# Substitutions in an antibody Fv against an IPExxxVDY family protein

The target is an IPExxxVDY family protein from Bacteroidota.

Target sequence: MLITGLVSPLPAYRIAWRLNKTLSIRLVRKDDIQLQDKEAVASFPMFSCRQPITHTVYYLIGNRSEGSIYCTSLKMVDYIFLLKGTYYNDRPEDHRNIFRSLEEIQAVIPVAASSIKQKDLFQF

Starting Fv, numbered sequentially along each chain: VH: QVQLQQPGAELVKPGASVKVSCKASGYTLTSYFIYWVKQRPGQGLEWIGRILPYDGSTNYNQKFKGKATLTVDKSSSTAYMQLSSLTSEDSAVYYCAIVDEALFMTLDYWGQGTSVTVSS VL: DIVMTQSQKFMSTSVGDRVSVTCKASQNVREFLAWYQQKPGQSPKALIYSADSRASGVPDRFTGSGSGTDFTLTISNVQSEDLAEYFCQQGNSIRFTFGAGTKLELK

Backbone model:
């Protein structure tokens, strides 16, 4: 899988809308991801889109929810863009360069999957 | 090794234009924004603008719109900043720099700077 | 634009001392705060990123702290090579802004 961190002050639906338009995909809001954070359960927004033609699934995950962080290895990141499938095998930087050109996105953080300590966070 | 090479000095007359080069090596030019920063003696650092070599997209500090124009030539791995209608207030050291995105919007690699002197 | 204020233009210190350089942002910049060192005739050098993380090759005597609007660079056990100017910079916006700098001098 290919993991990209996005830094943006905009709300999740605005980012999803921009990515849908720019990538010609259909990210749709799904059930929030639940994570146990001490004595409470935190909920994080998640959008996904399946692209059967390219054998690819796109995910957009909110990394922040009311003081909780979904992936603590990426604490400065507001959204996690996750790509599963074959699209990223040949041209891993293409979508990242597209994101860099968007005014809504302040920074684009390439993330190696091996650098994430919380291995189970992306097993969905 | 990432390197950004700039000419050391430019002497120019008021009202003219100057084009400062920034030649990049040791990394993939298209993957990083190139930032331009102005430094006048005693006045610290001012961000001028940035350019993404991938598609040539730019963002300018409003103060420098109409003064500075950023371009890139991918075939020579060189970024350019043109300063127009020069006045004595444009006399400064100008740096090109790149952000390492892993360092979260921090300018990690700097050119040596180009000293532009506007003199009548 | 986000204004970065370094209230001390000059600071005097002695070798072995502990000195703190302060930086205040006009609005919340979260942890998007960098510190730079610049010696005469040289380009700026990144010391601290993300408010508290040392850049590669930076000695442990340099520490950054703070978040939001109030930030501090602390140099413990000051060395003679630490004579330089220190700038803060916010990166919470693509429109980077810098503090005016603090020049560290030996007594």
């Amino acid at each position: 899988m290919l993991i990209t961190g996005l830094v943006s002050p905009l709300p999740a639906y605005r980012i999803a809308w921009r990515l849908n338009k720019t990538l010609s995909i259909r990210l749709v809001r799904k059930d929030d991801i639940q994570l146990q954070d001490k004595e409470a359960v935190a909920s994080f927004p998640m959008f996904s889109c399946r692209q059967p033609i390219t054998h690819t699934v796109y995910y957009l995950i909110g990394n922040r929810s009311e003081g909780s962080i979904y992936c603590t290895s990426l604490k400065m990141v507001d959204y996690i863009f996750l790509l599963k499938g074959t699209y990223y095998n040949d041209r891993p930087e293409d979508h990242r360069n597209i994101f860099r050109s968007l005014e809504e996105i302040q920074a684009v953080i390439p993330v190696a999957a091996s650098s994430i300590k919380q291995k189970d966070l992306f097993q969905f | 090794q990432v390197q950004l090479q700039q000419p050391g000095a430019e002497l120019v007359k008021p009202g003219a234009s100057v084009k400062v080069s920034c030649k990049a090596s040791g990394y993939t030019l298209t993957s990083y924004f190139i930032y331009w920063v102005k430094q006048r003696p005693g006045q610290g650092l001012e961000w001028i603008g940035r350019i993404l070599p991938y598609d040539g997209s730019t963002n300018y500090n409003q103060k420098f719109k109409g003064k500075a124009t950023l371009t890139v030539d991918k075939s020579s791995s060189t970024a350019y900043m043109q300063l127009s209608s020069l006045t004595s207030e444009d006399s400064a050291v100008y740096y090109c720099a790149i952000v390492d995105e892993a360092l979260f919007m921090t300018l990690d690699y700097w050119g040596q700077g180009t000293s532009v002197t506007v003199s009548s | 634009d986000i204004v970065m204020t370094q209230s001390q233009k000059f600071m005097s210190t002695s070798v072995g001392d502990r000195v703190s350089v302060t930086c205040k942002a006009s609005q919340n910049v979260r942890e998007f705060l960098a510190w730079y060192q610049q010696k005469p005739g040289q380009s700026p050098k990144a010391l601290i990123y993300s408010a508290d993380s040392r850049a590669s090759g930076v000695p442990d005597r340099f520490t950054g702290s703070g978040s939001g609007t109030d930030f501090t660079l602390t140099i413990s056990n000051v060395q003679s090579e630490d004579l330089a100017e220190y700038f803060c910079q916010q990166g919470n916006s693509i429109r980077f802004t810098f503090g005016a700098g603090t020049k560290l001098e030996l007594k």

All structures and outcomes described here are computed predictions, and none has been checked by experiment.

Trial 1. Heavy-chain T30N with light-chain R30L and S93R is predicted to be severely damaging, so the starting design remains the parent, the best design so far. In the parent, light-chain Arg30 forms a salt bridge with target Asp78, despite lying near the like-charged target Arg64, while the other two residues only graze the target. The variant cannot be placed reliably. Losing the salt bridge to an uncharged leucine is a plausible cause, though no substitution is tested alone.

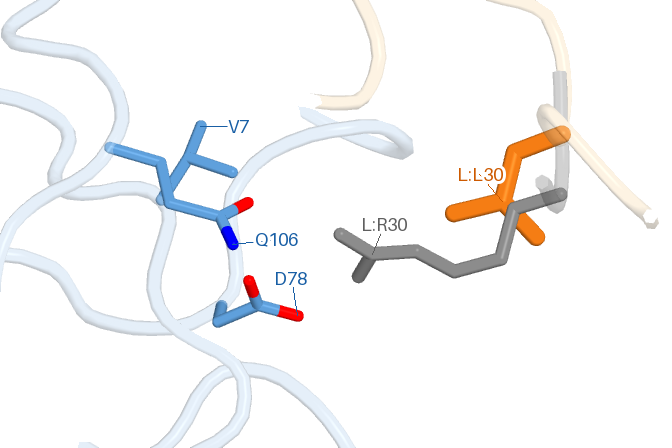
Light-chain R30L is shown with target Val7, Asp78 and Gln106, the old side chain in gray, the new in orange and the target residues in blue. Only one of the repeated predictions is pictured each time, with dashes for its possible hydrogen bonds; the text goes by what most predictions agree on, which may be fewer bonds.

Trial 2. Heavy-chain S31A and F33H come out far behind in the prediction and are dropped. Both original residues meet target Arg100, Ser31 through a backbone hydrogen bond and Phe33 through packing. There is no dependable model of the new complex, but alanine keeps the backbone, so suspicion falls more on exchanging the phenyl ring for a smaller, polar histidine.

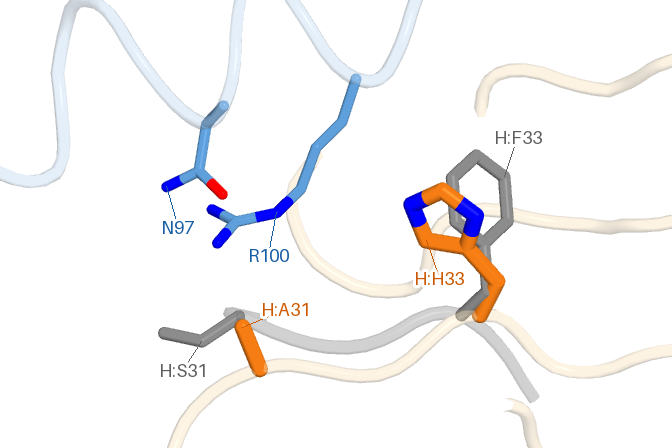
Heavy-chain S31A and F33H are shown with target Asn97 and Arg100.

Trial 3. Heavy-chain S57T with light-chain N92L is predicted to be advantageous and becomes the parent. With its extra methyl group, the threonine rests against target Ser101, which the serine hardly reaches. The leucine gives up a backbone hydrogen bond to target Gln106, while light-chain Ser50 gains contact with target Met76. The added packing may outweigh the lost bond.

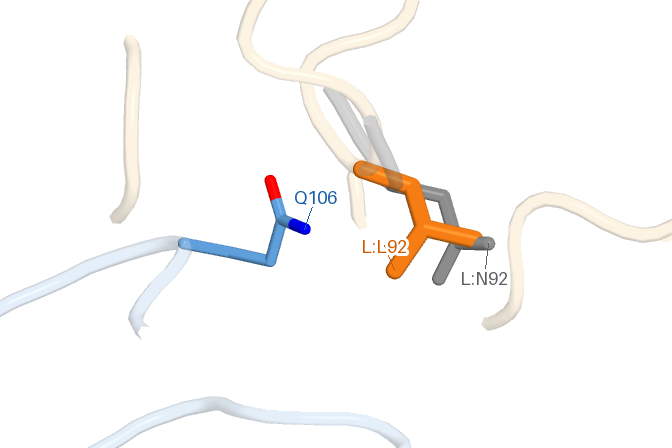
Light-chain N92L appears beside target Gln106.

Trial 4. Heavy-chain F33V and E101I are predicted to be highly damaging, and the parent stays. Its heavy-chain Glu101 forms a salt bridge with target Arg100 and lies against target Val108, while heavy-chain Phe33 covers the same arginine. Stripping that arginine of both a counter-charge and an aromatic neighbor may explain why no convincing complex emerges.

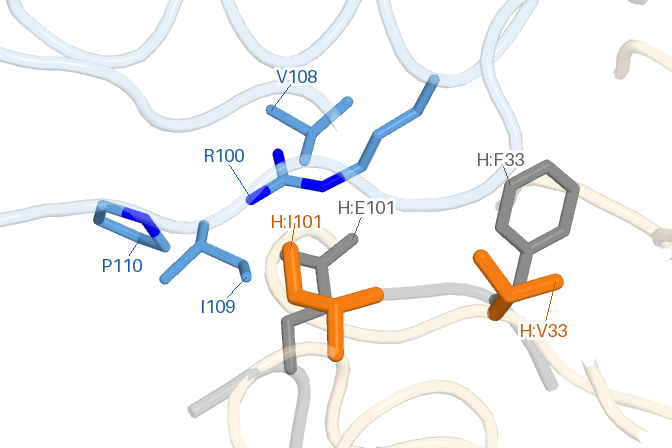
Heavy-chain E101I and F33V are drawn with target Arg100, Val108, Ile109 and Pro110.

Trial 5. With heavy-chain Y54S and F104M, the design falls far behind in the prediction and is set aside. In the parent, the tyrosine leans on target Asn97, and the phenylalanine sits on the hydrophobic target residues Met76 and Ile109. The variant's placement is uncertain. A short serine and a flexible methionine may be poor replacements for two broad, rigid rings.

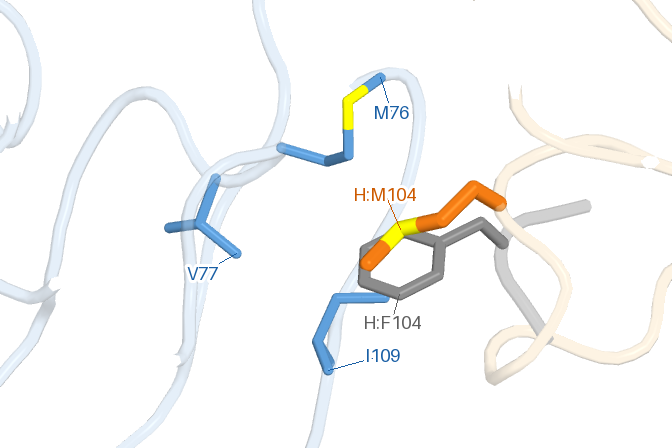
Heavy-chain F104M is shown with target Met76, Val77 and Ile109.

Trial 6. Heavy-chain Y54L and light-chain S93N are predicted to be strongly damaging and are not kept. The new contacts cannot be read with confidence. Since light-chain Ser93 only brushes target Gln106, the likelier cost is losing the heavy-chain Tyr54 ring on target Asn97, a flat surface that branched leucine cannot reproduce.

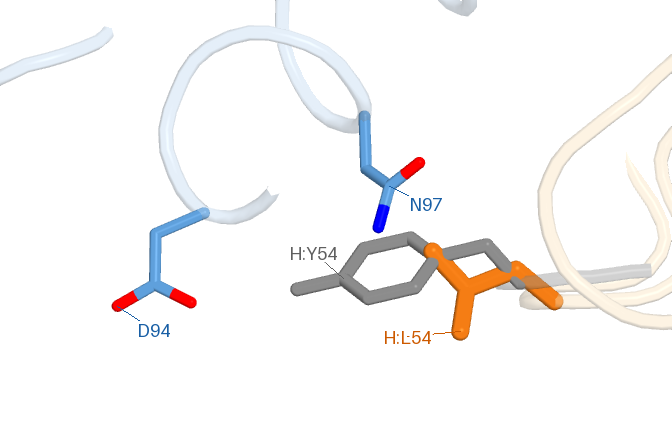
Heavy-chain Y54L appears with target Asp94 and Asn97.

Trial 7. Heavy-chain E101T with light-chain I94F comes out behind in the prediction, leaving the parent in place. The threonine touches target Pro110 but loses the glutamate's salt bridge to target Arg100 and its packing there and on target Val108. The phenylalanine makes no lasting contact, whereas the isoleucine meets target Gln106. Either loss could contribute.

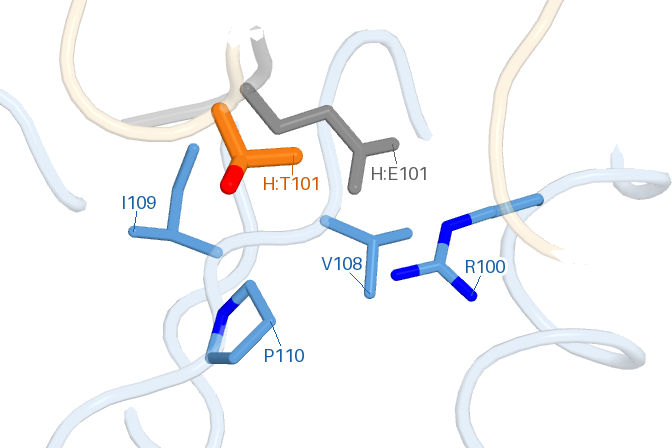
Heavy-chain E101T is drawn with target Arg100, Val108, Ile109 and Pro110.

Trial 8. Pairing heavy-chain Y54K with light-chain I94P is predicted to be very damaging, and both are discarded. The original residues lie against target Asn97 and Gln106, respectively, and the variant has no trustworthy pose. Lysine replaces a ring with a flexible, charged chain and proline constrains the loop backbone, so either might unsettle the fit.

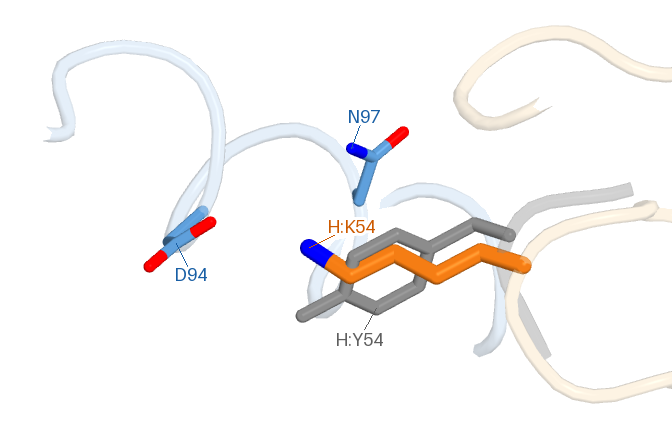
Heavy-chain Y54K is laid onto the parent's pose, with target Asp94 and Asn97.

Trial 9. Heavy-chain L52Y and Y54N with light-chain R30H come out far behind in the prediction, so the parent stands. The substitutions put at risk, in order, packing on target Arg100 and Ser101, packing on target Asn97, and the salt bridge to target Asp78. No reliable complex is found. Every replacement of heavy-chain Tyr54 so far shares this result, which suggests that it matters, although it never changes alone.

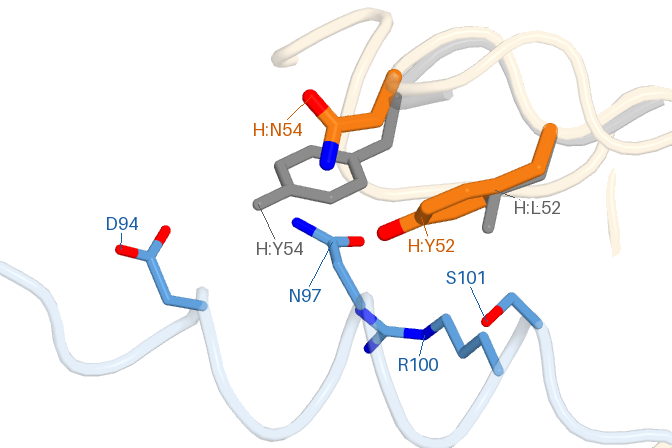
Heavy-chain L52Y and Y54N are laid onto the parent's pose, with target Asp94, Asn97, Arg100 and Ser101.

Trial 10. Heavy-chain S31R, L52I and F104I are together predicted to be severely damaging and are dropped. In the parent, the first two positions contact target Arg100, and the third covers target Met76 and Ile109. A bulky, positive arginine might be repelled by target Arg100, and isoleucine's branching might alter the packing, but without a credible pose the cause stays open.

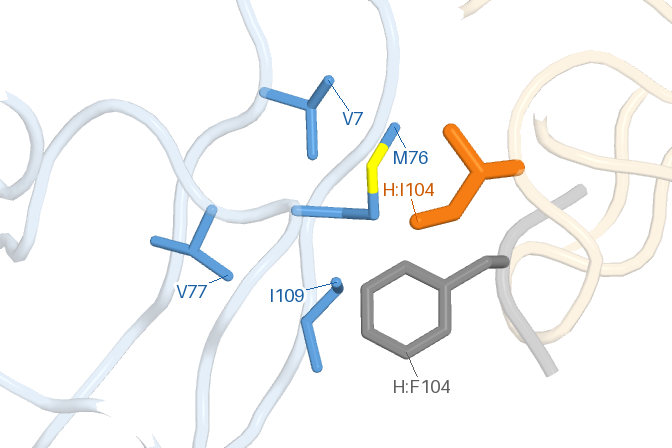
Heavy-chain F104I is shown with target Val7, Met76, Val77 and Ile109.

Trial 11. Heavy-chain L52Y and F104L put the design behind in the prediction, and neither is carried forward. The tyrosine hydrogen bonds to target Asn97 and still meets target Arg100, but leaves target Ser101. The new leucine retains target Met76 and Ile109, and heavy-chain Met105 gains target Gln106. The cost may lie partly elsewhere: heavy-chain Ser31 loses its backbone bond to target Arg100, and light-chain Ser50 loses target Met76.

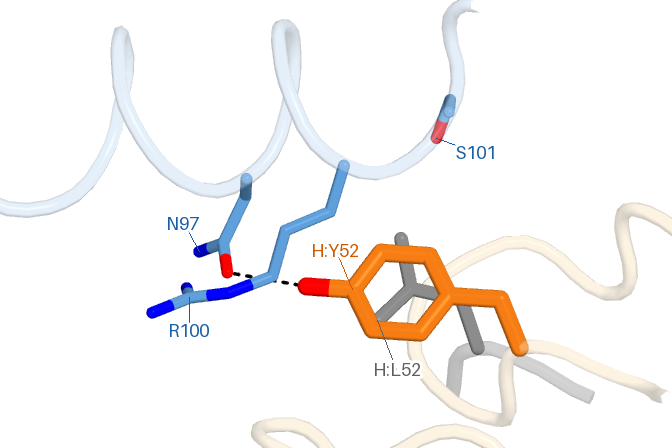
Heavy-chain L52Y appears with target Asn97, Arg100 and Ser101.

Trial 12. Heavy-chain T57H and F104P with light-chain F32Y are predicted to be highly damaging, and the parent is retained. Its threonine contacts target Ser101, while the two phenylalanines share the nonpolar patch of target Val7, Met76 and Ile109. The variant cannot be positioned with confidence. Proline may distort the heavy-chain loop, and the added hydroxyl or larger histidine may also fit poorly.

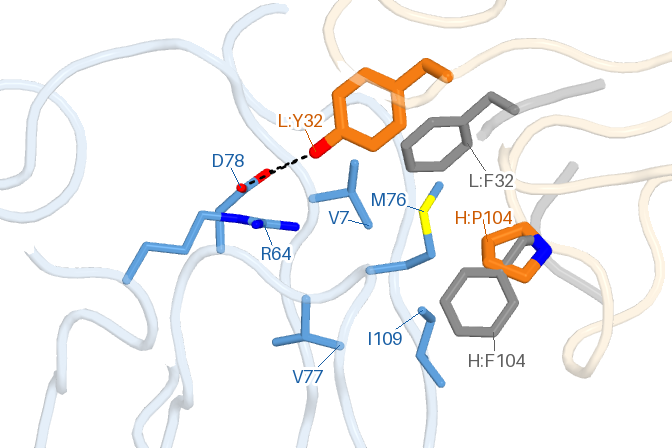
Light-chain F32Y and heavy-chain F104P are drawn with target Val7, Arg64, Met76, Val77, Asp78 and Ile109.

Trial 13. Heavy-chain S31D, L52F and F104I are predicted to be tolerated, coming out about level with the parent, which stays. The aspartate trades the backbone bond to target Arg100 for a hydrogen bond to target Asn97, and sits near the like-charged target Glu93. The new phenylalanine adds packing on target Asn97, and heavy-chain Asp55 gains a hydrogen bond to target Ser101, so gains and costs may cancel. The isoleucine keeps target Met76 and Ile109, suggesting that F104I alone does not explain trial 10.

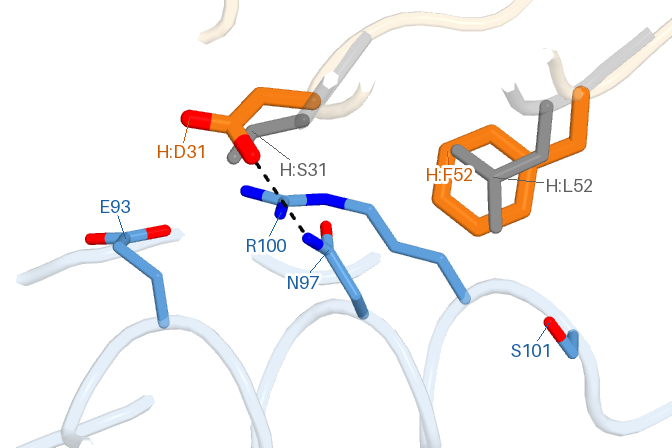
Heavy-chain L52F and S31D are shown with target Glu93, Asn97, Arg100 and Ser101.

Trial 14. Heavy-chain F104Y with light-chain I94R comes out ahead in the prediction and becomes the parent. The tyrosine keeps an aromatic ring on target Met76 and Ile109, and the arginine lies against target Gln106, as the isoleucine does. With the same partners before and after, the contacts do not explain the gain.

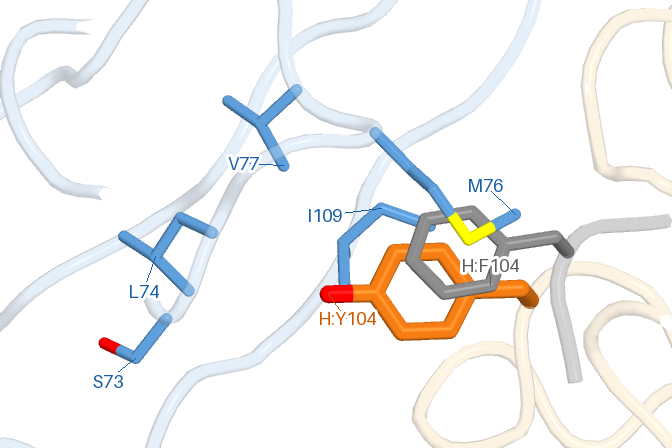
Heavy-chain F104Y appears with target Ser73, Leu74, Met76, Val77 and Ile109.

Trial 15. Heavy-chain S31N with light-chain E31G and S93R is predicted to be advantageous, and all three enter the parent. The asparagine keeps the backbone bond to target Arg100, hydrogen bonds to target Asn97 and rests against target Glu93 without aspartate's repelling charge. The glycine nearly loses target Met76, and the new arginine only skims target Gln106. Next door, light-chain Arg94 trades its packing on target Gln106 for a salt bridge with target Glu103. The new polar contacts plausibly help, though no single substitution can be credited. S93R also appears in trial 1, so its companions there look more suspect.

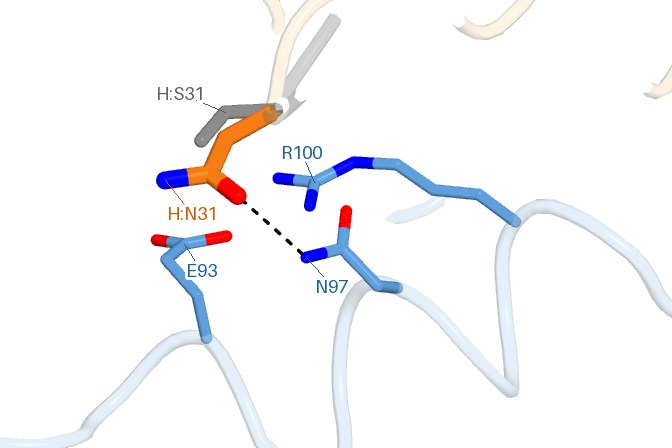
Heavy-chain S31N is drawn with target Glu93, Asn97 and Arg100.

Trial 16. Heavy-chain E101D and L107M come out behind in the prediction and are not kept. Aspartate preserves the salt bridge to target Arg100 but, one methylene shorter, loses the glutamate's packing on target Arg100, Val108 and Pro110. Neither residue at heavy-chain position 107 makes steady contact with the target. Side-chain length at heavy-chain 101 therefore seems to matter alongside charge, although an indirect effect of L107M remains possible.

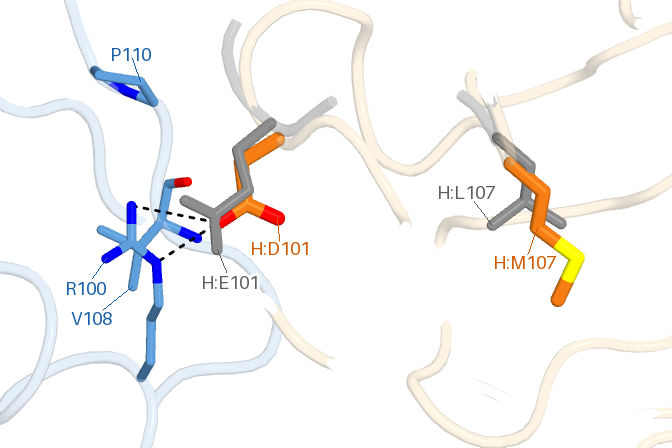
Heavy-chain E101D and L107M are shown with target Arg100, Val108 and Pro110.

The best design overall comes from trial 15 and carries heavy-chain S31N, S57T and F104Y with light-chain E31G, N92L, S93R and I94R. It comes out far ahead of the starting design in the prediction, with a confidently modelled interface.

Final sequence: VH: QVQLQQPGAELVKPGASVKVSCKASGYTLTNYFIYWVKQRPGQGLEWIGRILPYDGTTNYNQKFKGKATLTVDKSSSTAYMQLSSLTSEDSAVYYCAIVDEALYMTLDYWGQGTSVTVSS VL: DIVMTQSQKFMSTSVGDRVSVTCKASQNVRGFLAWYQQKPGQSPKALIYSADSRASGVPDRFTGSGSGTDFTLTISNVQSEDLAEYFCQQGLRRRFTFGAGTKLELK

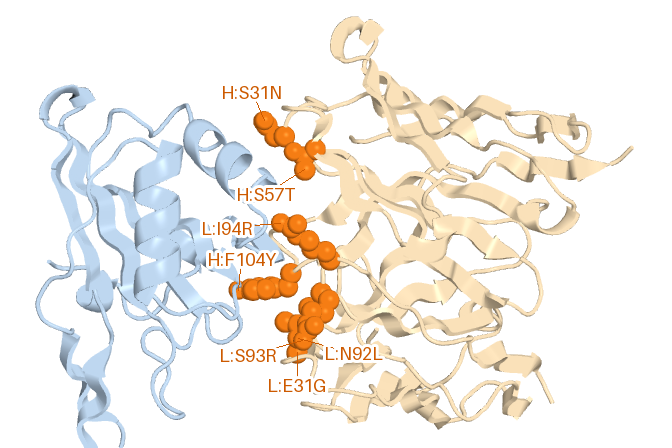
The whole final complex shows the target in pale blue and the binder in pale orange, with side chains that differ from the start as orange spheres.

The predictions favor a binder that surrounds target Arg100, using heavy-chain Glu101 for both charge and reach, heavy-chain Phe33 and Leu52 for packing, and the backbone of heavy-chain position 31 for a hydrogen bond. Nearby on the heavy chain, they favor a neutral amide at 31 beside target Glu93 and Asn97, Tyr54 against target Asn97, and Thr57 against target Ser101.

The nonpolar patch around target Met76 suits rings, namely light-chain Phe32 and heavy-chain Tyr104, although isoleucine is tolerated at the latter position in one combination. Light-chain Arg30 and Arg94 supply positive partners for target Asp78 and Glu103.

The predictions disfavor variants that shorten or neutralize heavy-chain Glu101, replace heavy-chain Phe33 or Tyr54, remove light-chain Arg30, or put proline at heavy-chain 104 or light-chain 94. Because every trial combines substitutions, each of these preferences is an inference.